Engineer: The target is a surface-adhesin protein E-like domain-containing protein from a Comamonadaceae bacterium: MLAALALALGAGTVNAAAEWFTIVGDPRDPAVDTVQVDPTSIMGVGDLKLFKLRVNRQATRQNPRGVKFRSFESIAEVDCDRKAARYVRTQFYEAPLWQSSSTAVDYGTTTDSPMVFRAMEPNPADRIIRAVCTYR

The starting nanobody is: QVQLQESGGGLVQAGGSLRLSCAASGSFISNSIMGWYRQAPGKLRELVAAIFGMHSTKYADSVKGRFTISRDNAKNTVYLQMNSLKAEDTAVYYCNAQFYIGMRRAEYWGQGTQVTVSS

Predicted structure:
Amino acid sequence: MLAALALALGAGTVNAAAEWFTIVGDPRDPAVDTVQVDPTSIMGVGDLKLFKLRVNRQATRQNPRGVKFRSFESIAEVDCDRKAARYVRTQFYEAPLWQSSSTAVDYGTTTDSPMVFRAMEPNPADRIIRAVCTYR
Amino acid sequence: QVQLQESGGGLVQAGGSLRLSCAASGSFISNSIMGWYRQAPGKLRELVAAIFGMHSTKYADSVKGRFTISRDNAKNTVYLQMNSLKAEDTAVYYCNAQFYIGMRRAEYWGQGTQVTVSS
């Protein structure tokens, strides 16, 4: 019974199913700063993990490479011992709530993409890292 | 498709050294978590060492101070330097890579290389 139920839900529907866990904000409100993590995206080895997150900002911002955005979705890596994370690849959206056209930036192994949040209260960085690093 | 090929295994006396190599096909290796695992007969596969980015590393307690993992992005290769080898290090060593292709998860394993440490 439990296995059958899990299989039905596991109709593995891809990223279409909303599996986002909300760290801060409200994912239905474009005017609210929102951060979500996908717990099913977490993979890695011990304290070294990769995961997906997405962020909505209440106003248009610009990254250091000149890309304007209202929201973004990223692959990030975290070192749970050092409690530090960085973006590996980010899809930036000019519209809020992860819609319409986007611009991708691939950071590779560069060090110019720390996961930090400015002008967001409560600041979500530590909460994101705790959530990813303690998830089982 | 990504392929991982291990090399550098063999027979070595206790106290000796070996350097394992894991060559990857494709450019994704530079933004992946690469790891070495080992499996001895009758035992579960266990983590030996892992690296992501250029410098974030993790080691099993049993190999700390003796083994060093490193990465050469120009050669798309990850290395495991194994020093002060002990009989209990005898195992098949497997390379593993975990990364994203776009926004999709991917994980690949090599075929393994035998390391045998004689007393």

How does it sit?

Analyst: All structures and binding effects here are computed; none of these binders has been made or measured. Numbering runs sequentially along each chain. In CDR1, I33 rests on target V45 and L48 through L50. CDR2 lies by target E77, and CDR3 sets Y100 against target M43, L50, K52 and I75.

Engineer: What do the binder mutations N31→Y and M54→S do?

Analyst: N31 touches target V88 and G108, and M54 touches target T109. The predicted effect is strongly positive, making this the current lead. Y31 hydrogen-bonds to target D106, and S54 to target E77. Hydroxyls plausibly suit these carboxylates, though neither mutation can claim sole credit.

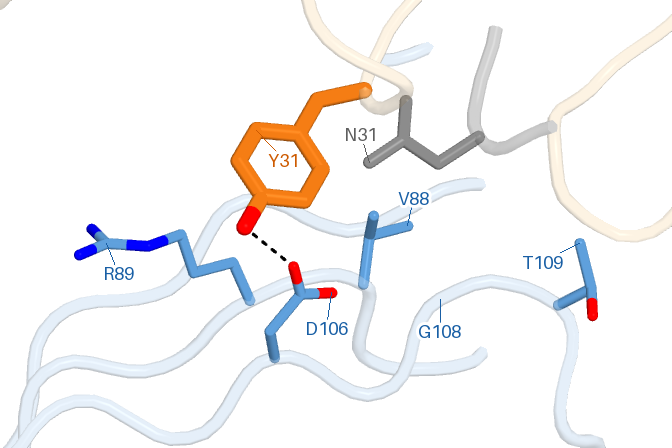
N31→Y, with the old side chain gray, the new orange, and target residues including V88 and D106 blue. The close-ups each come from a single predicted structure, whose polar contacts are dashed; the text goes by what most predictions agree on, which may be fewer bonds.

Engineer: And S54→W with R105→L?

Analyst: S54 bonds to target E77, and R105, in CDR3, to the target backbone at T40 and I42. The pair is expected to hurt. The pose shifts, W54 only grazes the target, and L105's new nonpolar contacts apparently cannot replace those bonds.

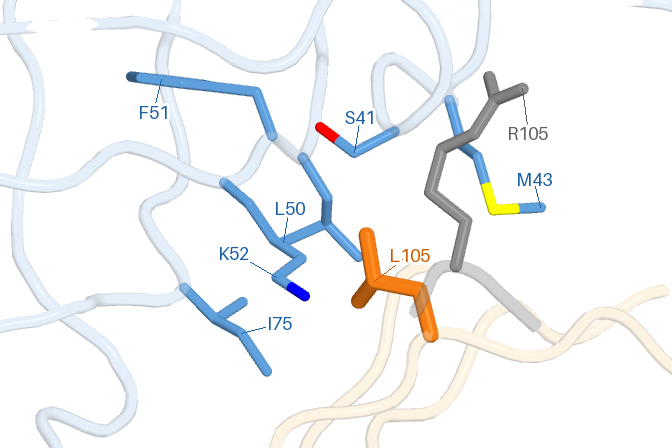
R105→L near target M43 and L50, with the old binder overlaid on the new pose.

Engineer: What if G102→N accompanies R105→L?

Analyst: G102's backbone bonds to target K52, and R105 to the target backbone. This is predicted to bind worse. N102 hardly reaches target R89, while L105 meets only target M43. Losing arginine's hydrogen bonds may again matter.

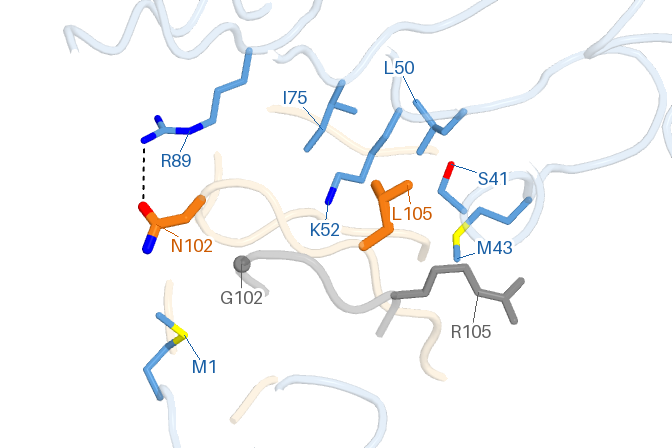
R105→L and G102→N with target M43, K52 and R89.

Engineer: How about Y100→W and A106→Y?

Analyst: Y100 bonds to the target backbone at S41, L50 and F51; A106 brushes target M43. The step is predicted to be harmful. W100 keeps only the S41 bond, and Y106 finds no stable partner. The larger indole may fit poorly.

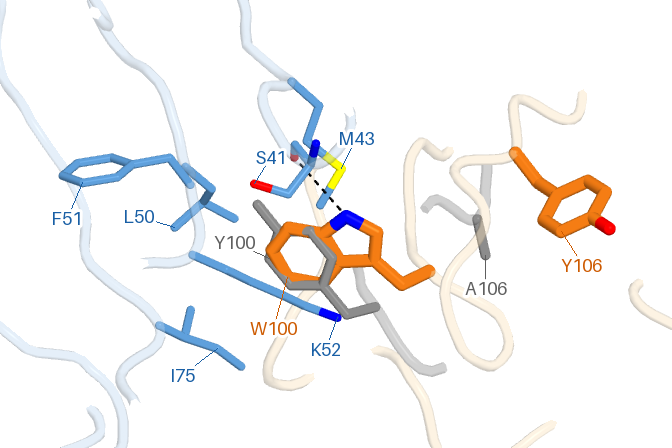
Y100→W and A106→Y with target S41, L50 and F51.

Engineer: And Y31→N with Y100→F?

Analyst: Y31 bonds to target D106, and Y100 to the target backbone. The predicted effect is negative. F100 preserves the ring's packing, but both positions lose their hydrogen bonds, so either could be responsible.

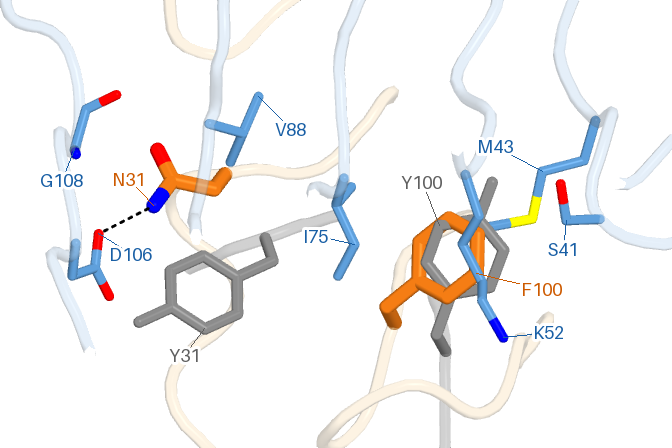
Y100→F and Y31→N with target M43, V88 and D106.

Engineer: What about Y31→M and F99→A?

Analyst: Y31 contacts target V88 and D106, whereas F99 just skims target M43. This is predicted to bind far worse. The pose moves and M31 loses D106. The missing hydroxyl may matter, or F99 may support CDR3's shape.

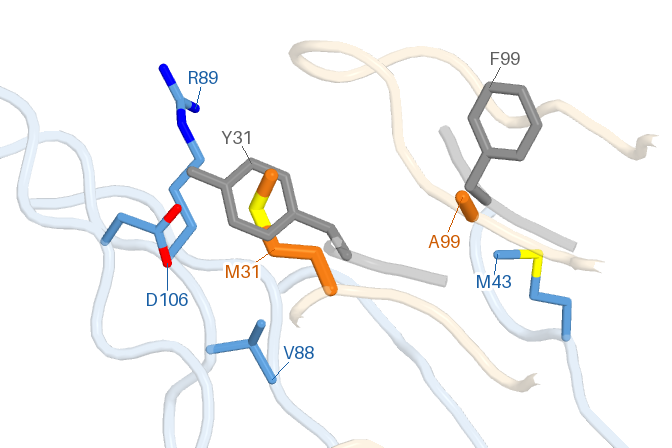
Y31→M and F99→A with target M43, V88 and D106.

Engineer: And F52→S with F99→Q?

Analyst: F52, in CDR2, lies against target L48 through L50 and E77; F99 makes little contact. The step is predicted to be advantageous and becomes the current lead. S52 hydrogen-bonds to E77, which may prefer a hydroxyl to a nonpolar ring. Q99 stays peripheral, so that position apparently needs no aromatic.

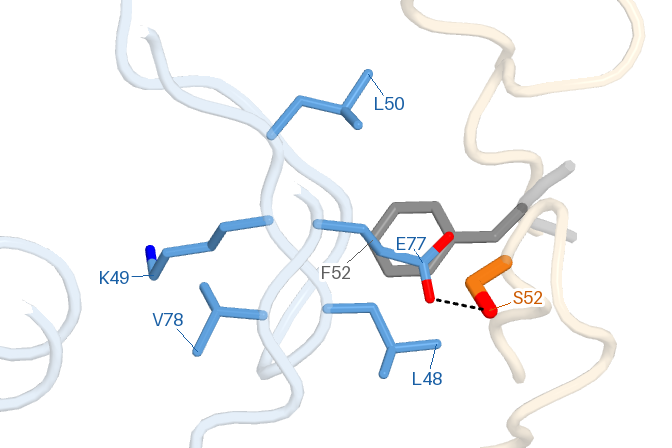
F52→S beside target L48, L50 and E77.

Engineer: What follows from G53→N and K58→N?

Analyst: G53's backbone bonds to target E77, and K58 forms salt bridges with target D79 and D81. These mutations are predicted to be very damaging. N53 bonds to target G108 and N58 to target D47, but neutral amides probably cannot compensate for the lost charge pairing.

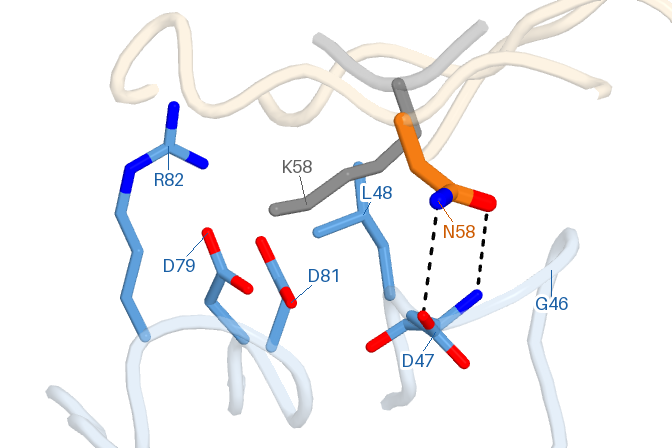
K58→N near target D47, D79 and D81.

Engineer: And S30→L with S54→R?

Analyst: S30 grazes target T109, while S54 bonds to target E77. The predicted effect is strongly negative. L30 remains marginal; R54 gives up E77 and approaches target R86, where the positive charges likely repel.

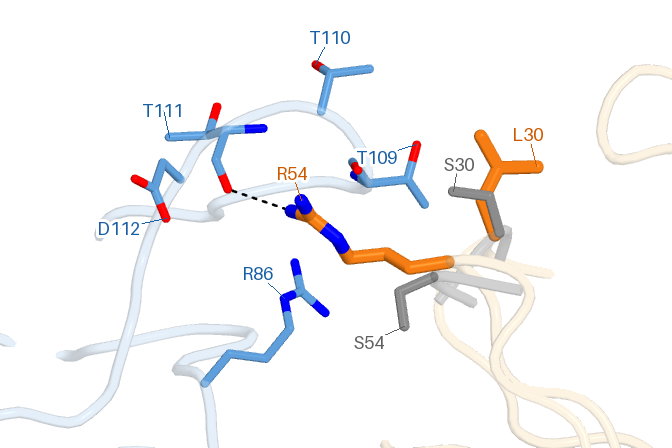
S54→R and S30→L near target R86 and T109, with the old binder overlaid on the new pose.

Engineer: How do G53→V and M103→W fare?

Analyst: Both old residues make backbone bonds, G53 to target E77 and M103 to target K52. The pair is expected to help, and it becomes the current lead. Both bonds persist, V53 nestles against target E77 and T109, and W103 spreads across target K52, E73 through I75 and Q91. Added packing at either site could explain the gain.

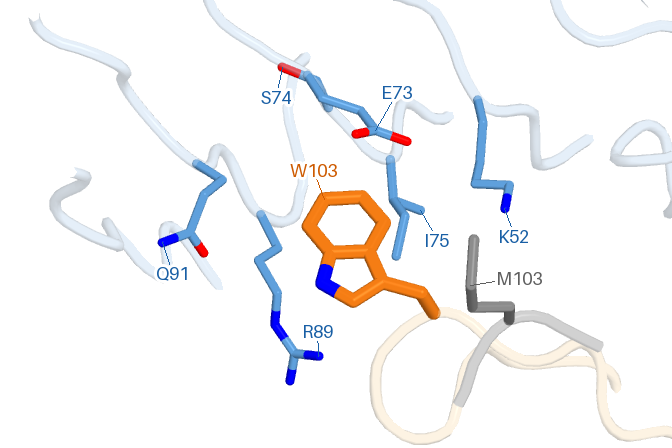
M103→W with target K52, E73, I75 and Q91.

Engineer: And Y100→F with W103→F?

Analyst: Y100 bonds to target S41, and W103 covers the patch around target I75. This is predicted to be tolerated, with essentially no change, so the current lead stays. Both phenylalanines retain much of the packing, suggesting that rings matter more here than Y100's hydroxyl.

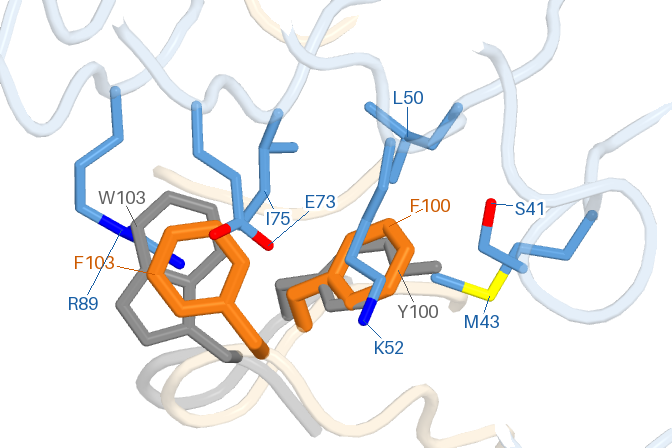
Y100→F and W103→F with target M43, K52 and I75.

Engineer: What about K58→R and R105→Y?

Analyst: K58 pairs with target D79 and D81, and R105 bonds to target T40's backbone. The variant is predicted to bind worse. R58 keeps both salt bridges while Y105 loses the bond, making position 105 the likelier cause.

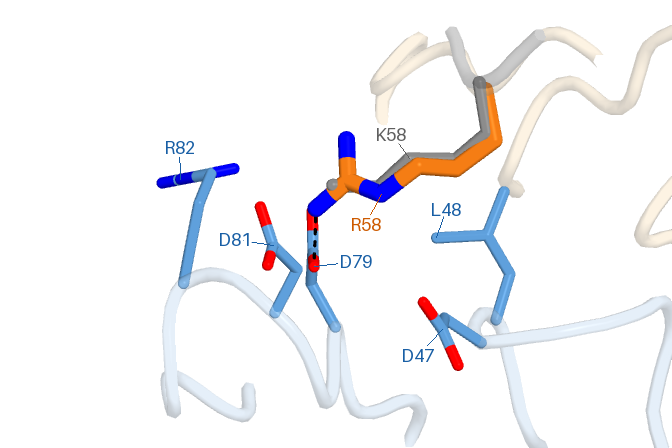
K58→R near target D79, D81 and R82.

Engineer: And S30→Q with Y100→A?

Analyst: S30 scarcely meets the target, but Y100 fills the site between target M43, L50, K52 and I75. The step is expected to hurt. Q30 has no lasting contact, and alanine seems too small to replace the ring.

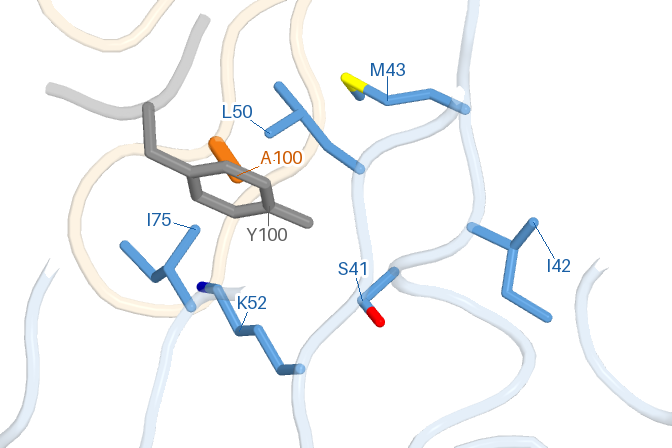
Y100→A among target M43, L50, K52 and I75.

Engineer: What of S30→A with Y100→W?

Analyst: S30 skims target T109, and Y100 bonds to target S41. The predicted effect is negative. A30 changes little. W100 still packs, but its S41 bond disappears, as does W103's bond to target K52, perhaps through crowding.

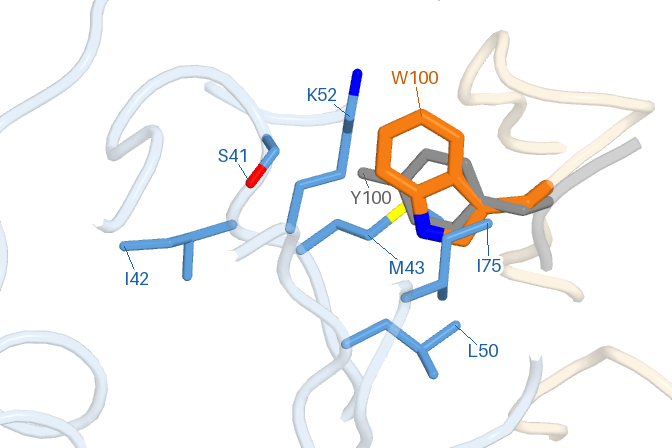
Y100→W among target S41, M43 and K52.

Engineer: And A50→F with Y100→G?

Analyst: A50, in CDR2, touches target V45, and Y100 sits by target M43. This is predicted to be severely damaging. No reliable pose emerges, so contacts cannot explain it; crowding at 50 and losing the ring at 100 are both plausible.

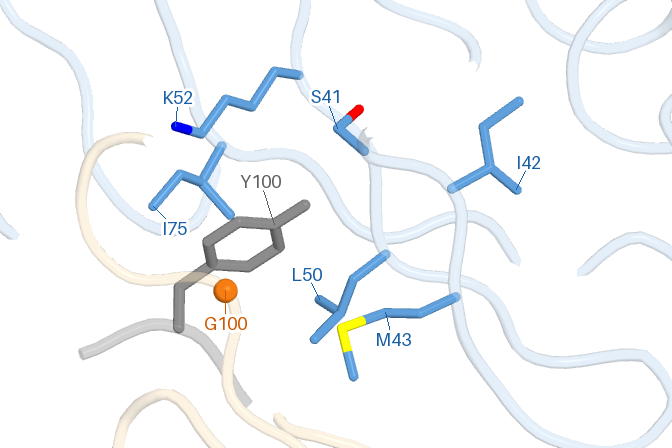
Y100→G with target M43, L50 and I75.

Engineer: How about G35→L and G102→N?

Analyst: G35, in CDR1, brushes target V45, and G102's backbone now bonds to target R89. The pair is predicted to be harmful. L35 reaches V45, but binder I33 and Y37 lose it, and N102 holds no steady contact. Either position may need to stay small.

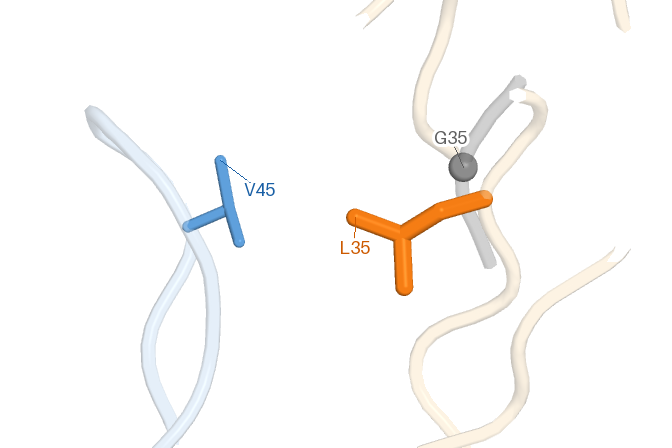
G35→L beside target V45.

Engineer: Which design comes out best?

Analyst: The one carrying N31→Y, F52→S, G53→V, M54→S, F99→Q and M103→W, predicted to bind far better than the start, with a confidently modelled interface: QVQLQESGGGLVQAGGSLRLSCAASGSFISYSIMGWYRQAPGKLRELVAAISVSHSTKYADSVKGRFTISRDNAKNTVYLQMNSLKAEDTAVYYCNAQQYIGWRRAEYWGQGTQVTVSS

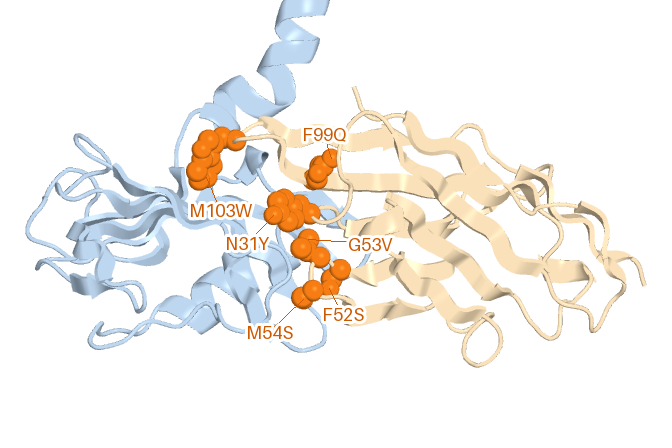
The final complex, with the target pale blue, the binder pale orange and mutated side chains as orange spheres.

Engineer: What does this target want from a binder?

Analyst: The predictions favor tyrosine at binder position 31 facing target D106, serines at 52 and 54 around target E77, and a positive charge at 58 for target D79 and D81. I33 and V53 supply nonpolar packing. In CDR3, they favor tyrosine or phenylalanine at 100, an aromatic at 103, and arginine at 105 to reach the target backbone.

Because the mutations come in pairs, these individual preferences are inferences. The predictions argue against bulk or positive charge at 54, tiny residues or tryptophan at 100, asparagine at 102, and large side chains at 35 or 50 beside target V45.